A minibinder against a DUF3060 protein from Pseudomonas

A tyrosine stands out on one face of this target, a DUF3060 domain-containing protein from Pseudomonas. Its broad ring sits among loops rich in glycine, serine and threonine, whose small size can leave the backbone open to a partner.

The target sequence: MKHGMKMAGMVLAVMVGAAQAQTTELDGIGVSRDVPCNGQDVSISGNGNRFRLSGGCGQVLVHGSEHIIELGDASRVEITGVGNQVQAGRINQLDVSSTGHRVKATLRGEAERPAQVMVYGAENILTLGFEGPAQVDISGTGQQLDWRGDEPKISTSGIDHRIERH

The starting binder, 80 residues long: NYKKAFEKMKGKMNGKEEEKMEIKFILYEIIDILNDISLKLEKMQRNDKVSKKTKEKAFIIATIIEQIMLLLLEIVKSLD

A model of the two together, with the target as the first chain:
């Protein structure tokens, strides 16, 4: 999601289009904020920020370096960049790319719509709980998955992955 | 934008703080560029229209870039 949104520099925190989903955009360098999701999508950019997202979220995109993100339930979490730490409640889809992320979440799925986890890149550490069916695809180098709960279908490619049930 | 954030803070820092912050913002910009390149190389590794030889080079280069990003981040943290 590439947004170069330029506004007349105004304080309106949220813009609503008639036919478009709302997205809360958060950025900064070294900023710490508590922000309500209220069912909206959230896009995080910048570096070294700490955001605590309250309420339920739609899609949460985390881009950048060394963010510390806490959220509750969401439909999807996507993480790119380097060294981000993300802790979520129940989510249906998790996408992790690039390197050095630490992620904690509970994946919730159903037979007709299993949860999805896709991991690319290198050296990502995931601690996941599974509630219901899930598919996990791990690729790249040196990925680590610690999991518990219902057994997911796990596919791997690449090298030096470590997968442990607890 | 890093440049905009830096210019806003510039008048509020002493000379040592300004130099460290400028370096820190430059390093973050480099990390962002490297991340974009590594993501493209990760996608190349999954593209069936790319030769096996090219995929192997993409894997090696992406691995190196990801290590450079981690090292650059260590430098950024040392400037705090």
């Amino acid at each position: 999601m590439k947004h170069g949104m330029k506004m007349a520099g105004m304080v309106l925190a949220v813009m609503v289009g008639a036919a478009q989903a709302q997205t809360t955009e958060l950025d900064g360098i070294g900023v710490s904020r508590d922000v309500p999701c209220n069912g909206q999508d959230v896009s995080i950019s910048g570096n070294g920020n700490r955001f605590r997202l309250s309420g339920g979220c739609g899609q949460v995109l985390v881009h950048g370096s060394e963010h510390i993100i806490e959220l509750g339930d969401a439909s999807r979490v996507e993480i790119t960049g380097v060294g981000n730490q993300v802790q979520a409640g129940r989510i249906n889809q998790l996408d992790v790319s690039s390197t050095g992320h630490r992620v904690k979440a509970t994946l919730r799925g159903e037979a007709e719509r299993p949860a999805q986890v896709m991991v690319y890149g290198a050296e990502n550490i995931l601690t996941l709980g599974f509630e219901g069916p899930a598919q996990v695809d791990i690729s790249g180098t040196g990925q680590q998955l610690d999991w518990r709960g219902d057994e997911p279908k796990i596919s791997t490619s690449g090298i030096d992955h470590r997968i442990e049930r607890h | 934008n890093y440049k905009k954030a830096f210019e806003k803070m510039k008048g509020k820092m002493n000379g040592k703080e300004e130099e460290k912050m400028e370096i820190k913002f430059i390093l973050y910009e480099i990390i962002d560029i490297l991340n974009d390149i590594s993501l493209k190389l990760e996608k190349m590794q999954r593209n069936d229209k790319v030769s096996k030889k090219t995929k192997e080079k993409a894997f090696i280069i992406a691995t190196i870039i990801e290590q450079i990003m981690l090292l650059l981040l260590e430098i950024v943290k040392s400037l705090d």

All structures and binding effects described here are predicted rather than measured, and they may be mistaken.

At the start, Tyr2 in the binder's first helix rests on target Ile29 and Asn47. The second helix runs from Phe25, against target Ile29, to Arg46, against target Tyr120. The third covers target Val82 and Thr99, and its Lys77 forms a salt bridge with target Glu66. Each step is compared with the working design, the best binder up to that point.

If we introduce Glu66 to Gln and Leu73 to Asn in the binder's third helix, we see tighter predicted binding. Gln66 lies against target Thr99 and Gly121, as the glutamate does. Asn73 keeps the leucine's contacts with target Val82 and Glu66 and adds a hydrogen bond to the latter, although the Lys77 salt bridge is lost. An amide may suit that acidic neighbour better than a hydrocarbon, but either edit could be responsible. Both enter the working design.

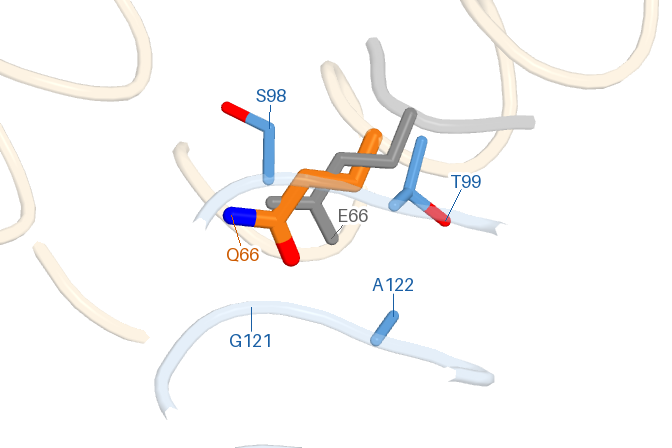
Binder Glu66 to Gln, with the old side chain gray, the new one orange, and target Ser98, Thr99, Gly121 and Ala122 blue. Dashes in these pictures mark polar contacts in a single prediction; the discussion ignores those that don't recur across predictions.

For the variant with Asp32 to Asn and Glu42 to Ala, both in the second helix, the interface is predicted to bind far worse. Asp32 has no lasting target contact, whereas Glu42 hydrogen-bonds to the backbone of target Ser98 and leans on Tyr120. The variant cannot be placed reliably. Losing Glu42 is the likelier cause, though the pair does not isolate it.

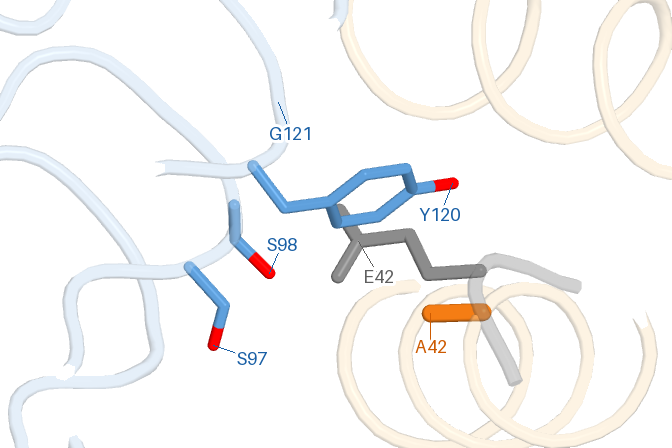
Binder Glu42 to Ala, with target Ser97, Ser98, Tyr120 and Gly121.

Assuming the second helix acquires Phe25 to Trp and Glu42 to Ile, the complex is expected to be much less stable. No convincing arrangement emerges. Tryptophan may crowd target Ile29, where the phenylalanine rests, and isoleucine cannot replace the glutamate's hydrogen bond.

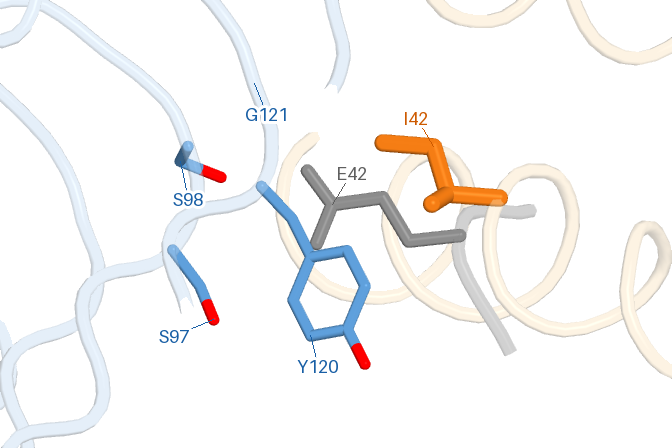
Binder Glu42 to Ile, with target Ser97, Ser98, Tyr120 and Gly121.

As a result of Leu39 to Ala in the second helix and Lys77 to Glu in the third, much predicted affinity is lost. The binder's position becomes uncertain. Alanine offers target Thr80 less surface than leucine does, and the new acid may repel target Glu66, so either edit could contribute.

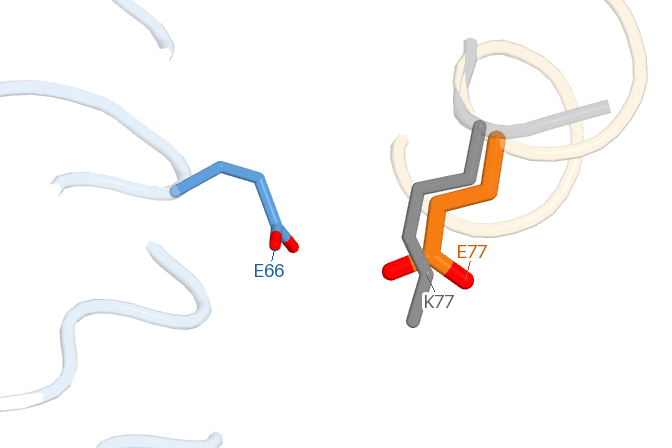
Binder Lys77 to Glu, with target Glu66.

If we introduce Glu42 to Gln and Met69 to Ser, modelled binding is far looser. In the working design, Met69 reaches from the third helix to target Gly81 and Thr99. The variant finds no dependable fit, perhaps because serine is too short, or because an amide cannot stand in for the carboxylate at position 42.

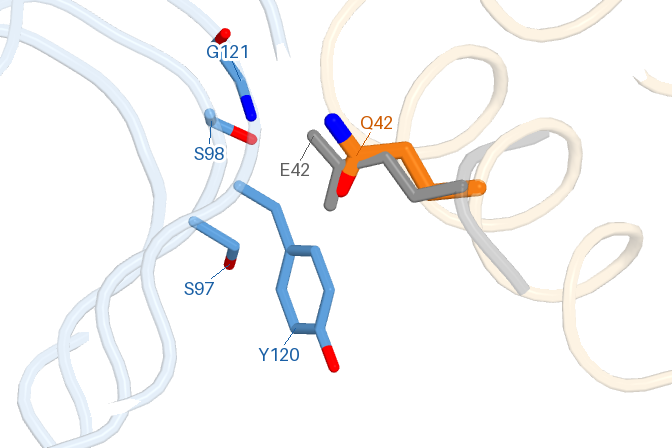
Binder Glu42 to Gln, laid onto the working design's pose, with target Ser97, Ser98, Tyr120 and Gly121.

For the variant with Gln67 to Lys and Leu70 to Phe, both in the third helix, the modelled interface binds about as well as before. Lysine gives up faint contacts with target Ala122 and Glu123. Phenylalanine only grazes target Val82, whereas leucine lies on Thr99 and Glu123. These positions appear to allow some variation, but the edits are not kept.

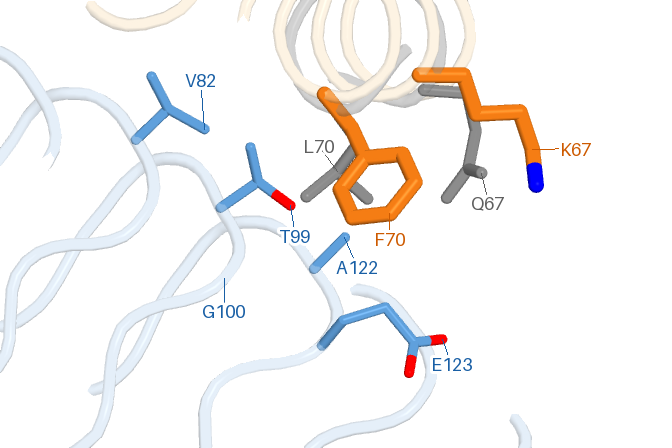
Binder Leu70 to Phe and Gln67 to Lys, with target Val82, Thr99, Gly100, Ala122 and Glu123.

Assuming the binder acquires Ser38 to Tyr and Met69 to Tyr, the predicted complex is far less stable. Ser38, in the second helix, just brushes target Ser98, while Met69 fits against Gly81 and Thr99. The rings may be too bulky for these places, although the variant yields no trustworthy structure to show it.

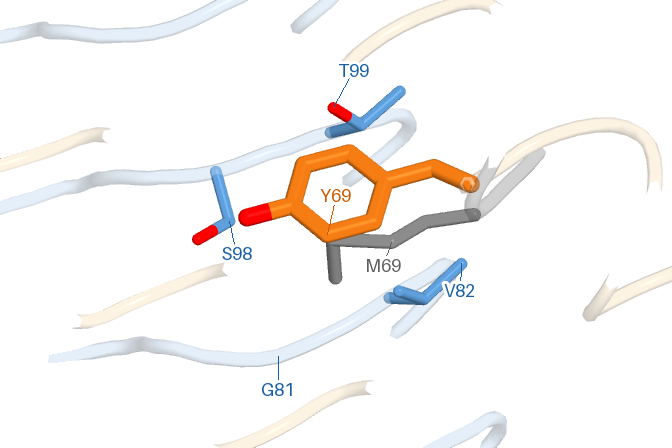
Binder Met69 to Tyr, with target Gly81, Val82, Ser98 and Thr99.

As a result of Arg46 to Leu in the second helix, computed affinity is lost. Arginine lies against target Tyr120, which leucine scarcely reaches. Binder Glu42 also loses its bond to the backbone of target Ser98, and a contact gained between binder Tyr28 and target Ser65 does not compensate. A long, positively charged side chain probably suits the aromatic ring and may steady Glu42 a helical turn away.

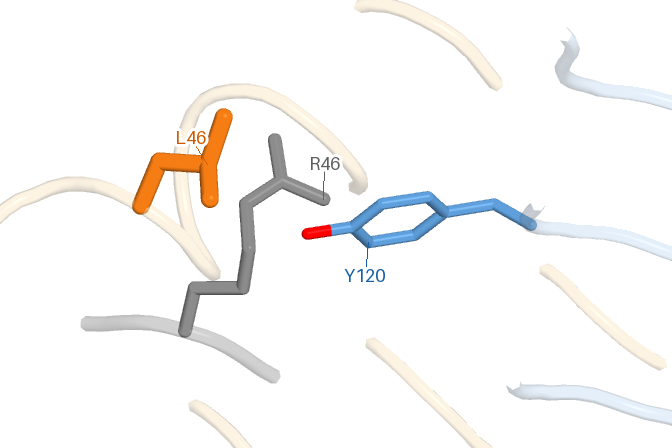
Binder Arg46 to Leu, with target Tyr120.

If we introduce Asn35 to Asp in the second helix, we see tighter predicted binding. Aspartate still sits against target Gly81 and hydrogen-bonds to its backbone and to Ser98, though the asparagine's bond to target His63 disappears. A carboxylate of nearly the same shape may accept the remaining bonds more strongly. The working design now carries Asp35.

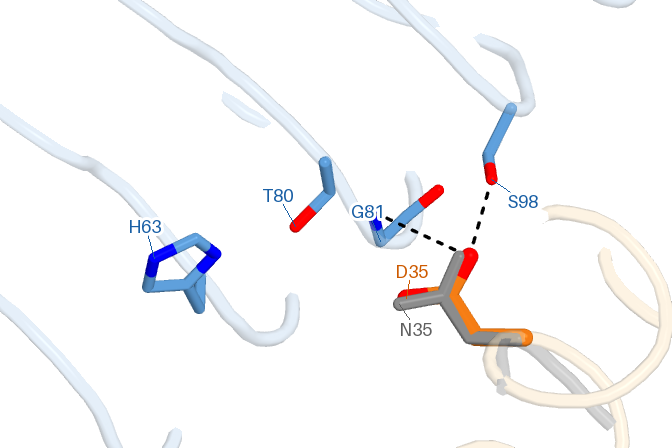
Binder Asn35 to Asp, with target His63, Thr80, Gly81 and Ser98.

For the variant with Ser38 to Tyr alone, the interface is predicted to bind far worse. Tyrosine makes more contact than serine, pressing on target Ser98 and hydrogen-bonding to the backbone of Gly121. However, binder Glu42 loses its backbone bonds to those same residues, and binder Phe59 parts from target Gly140. The ring seems to make its contacts at the expense of more valuable ones.

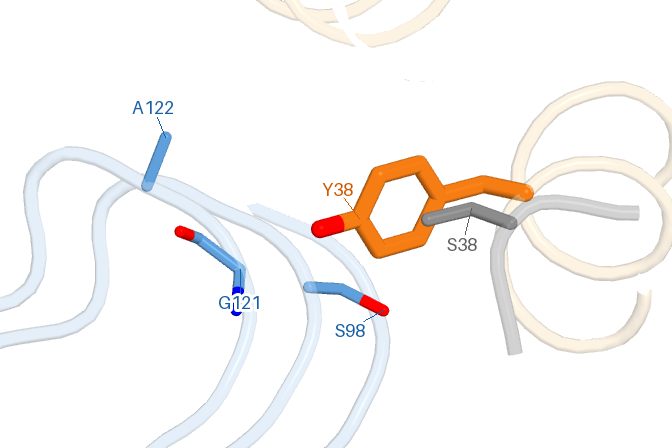
Binder Ser38 to Tyr, with target Ser98, Gly121 and Ala122.

Assuming the binder acquires Arg46 to Ile and Lys77 to Asn, the complex is expected to be much less stable. Isoleucine stays against target Tyr120, but asparagine hardly reaches target Glu66. Binder Met69 also loses contact with target Thr99, as does binder Leu70 with target Glu123. The third helix may be less well seated, though neither edit can be singled out.

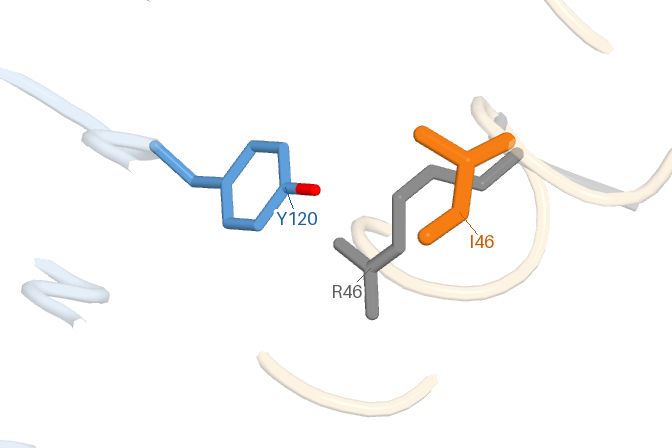
Binder Arg46 to Ile, with target Tyr120.

As a result of Lys77 to Glu alone, predicted affinity falls. Where lysine rests on target Glu66, the edit brings negative charges close together. Repulsion is the likely cause, which suggests that charge matters here even without a steady salt bridge.

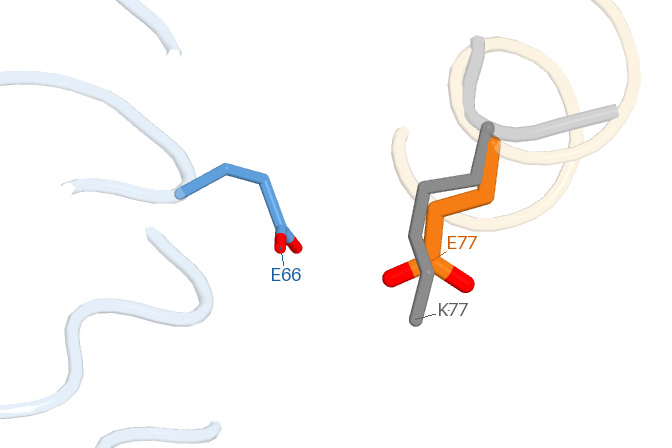
Binder Lys77 to Glu, with target Glu66.

If we introduce Glu42 to Asn, modelled binding loosens. In the current working design, the glutamate hydrogen-bonds to target Ser97 and to the backbone of Ser98 and Gly121, while lying along Tyr120. Asparagine keeps only a glancing contact with the ring. It is probably too short, as well as lacking the charge, to engage these loops.

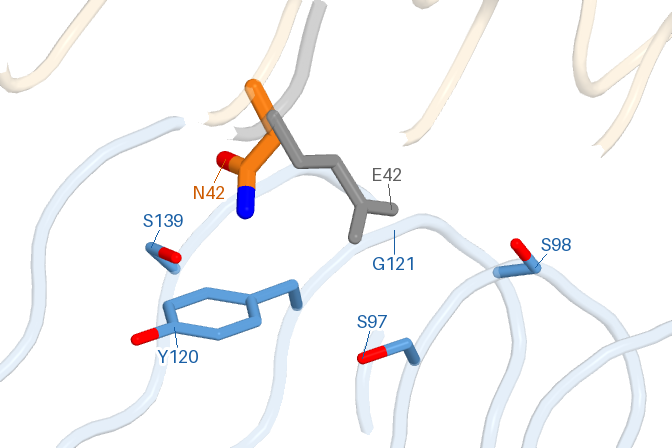
Binder Glu42 to Asn, with target Ser97, Ser98, Tyr120, Gly121 and Ser139.

For the variant with Ser38 to Ala and Phe59 to Met, the computed interface binds far worse. Alanine removes the hydroxyl near target Ser98, and methionine replaces a third-helix ring that covers target Gly140, Thr141 and Gly158. A flat ring plausibly suits that glycine-rich patch, but with paired edits and no reliable placement, the cause remains open.

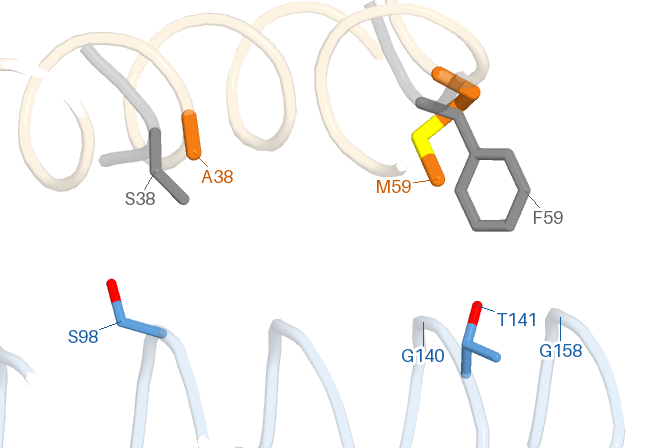
Binder Phe59 to Met and Ser38 to Ala, with target Ser98, Gly140, Thr141 and Gly158.

Assuming the binder acquires Glu42 to Leu alone, the predicted complex is far less stable. No well-defined binding mode remains. Leucine has comparable bulk but can make none of the glutamate's side-chain hydrogen bonds. Together with the milder loss for asparagine, this suggests that polar bonding matters more here than filling space.

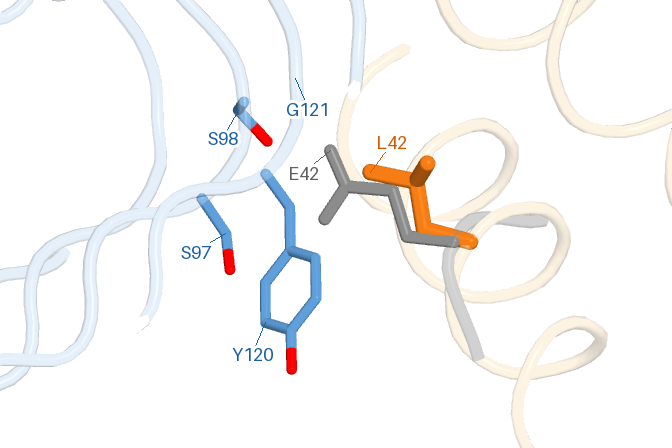
Binder Glu42 to Leu, laid onto the working design's pose, with target Ser97, Ser98, Tyr120 and Gly121.

As a result of Tyr28 to Leu in the second helix, predicted affinity is gained. Leucine rests on target Asn47, as the tyrosine does, while binder Tyr2 moves its hydrogen bond from target Asn47 to the backbone of Gly46. The smaller side chain may let this end of the interface settle more comfortably. Leu28 joins the working design.

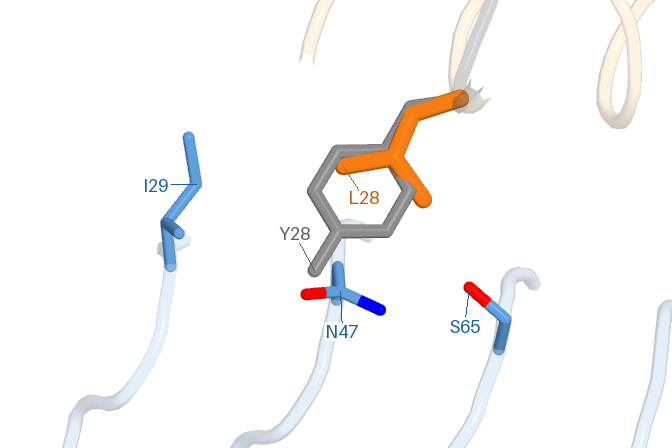
Binder Tyr28 to Leu, with target Ile29, Asn47 and Ser65.

If we introduce Lys53 to Glu in the third helix, predicted binding holds about steady. Neither side chain has a lasting target contact, which probably explains why the charge reversal is tolerated. A hydrogen bond from binder Glu42 to target Ser97 reappears without clear benefit, and the edit is set aside.

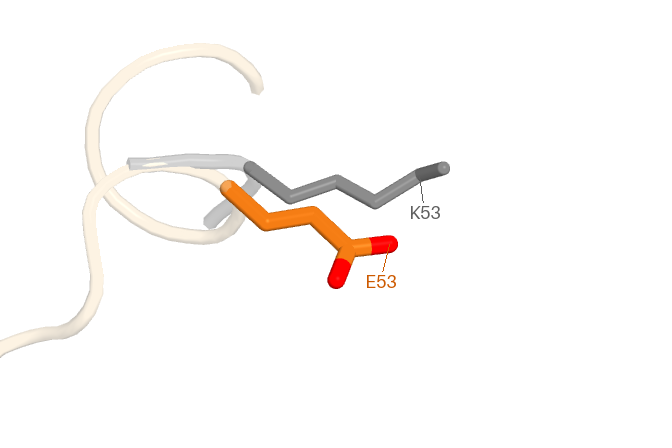
Binder Lys53 to Glu, with no target residue near enough to draw.

For the variant with Glu19 to Lys in the second helix, the modelled interface binds much as before. Neither residue engages the target persistently, so charge appears to matter little here. The working design is unchanged.

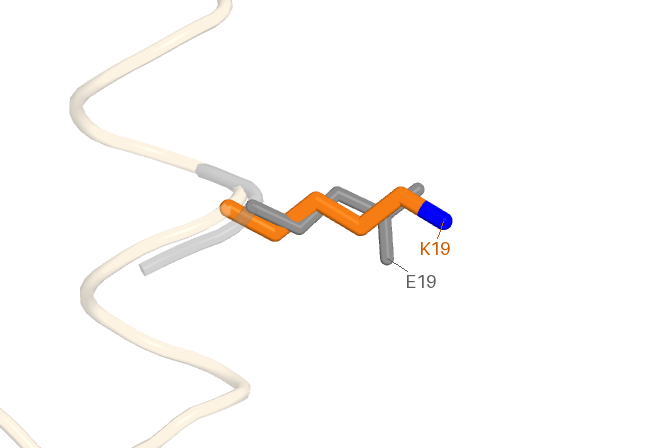
Binder Glu19 to Lys, with no target residue near enough to draw.

The best design overall carries Tyr28 to Leu, Asn35 to Asp, Glu66 to Gln and Leu73 to Asn. It is predicted to bind far better than the starting binder, and its interface is modelled with confidence.

Its sequence: NYKKAFEKMKGKMNGKEEEKMEIKFILLEIIDILDDISLKLEKMQRNDKVSKKTKEKAFIIATIIQQIMLLLNEIVKSLD

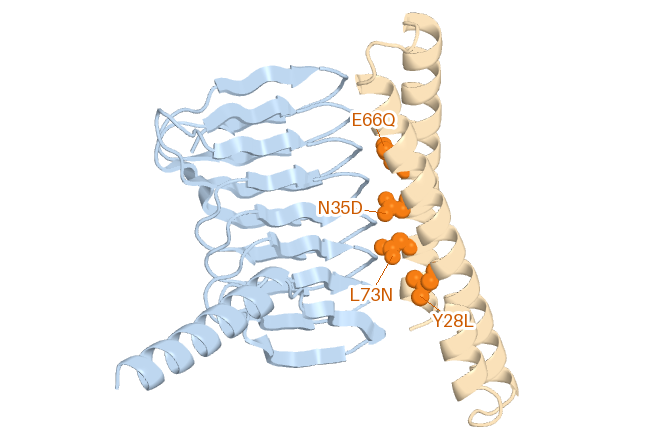
The whole final complex, with the target pale blue, the binder pale orange, and side chains that differ from the start as orange spheres.

The predictions favor a binder whose second helix offers acidic side chains to the backbone of the target's loops. Asp35 serves target Gly81 and Ser98, and Glu42 reaches target Ser98 and Gly121, with every tested replacement of Glu42 faring worse. Beside them, the models prefer a small serine at position 38, a long arginine at 46 against target Tyr120, and leucine over tyrosine at 28 against target Asn47.

On the third helix, they favor the neutral amides Gln66 and Asn73, tested only together, and lysine at 77 near target Glu66. Binder Phe25, Leu39, Phe59 and Met69 supply nonpolar contact that seems worth keeping, although none is tested alone. The changes to avoid, on these predictions, are a shorter or nonpolar residue at 42, a bulky ring at 38, a branched hydrocarbon at 46 and an acid at 77.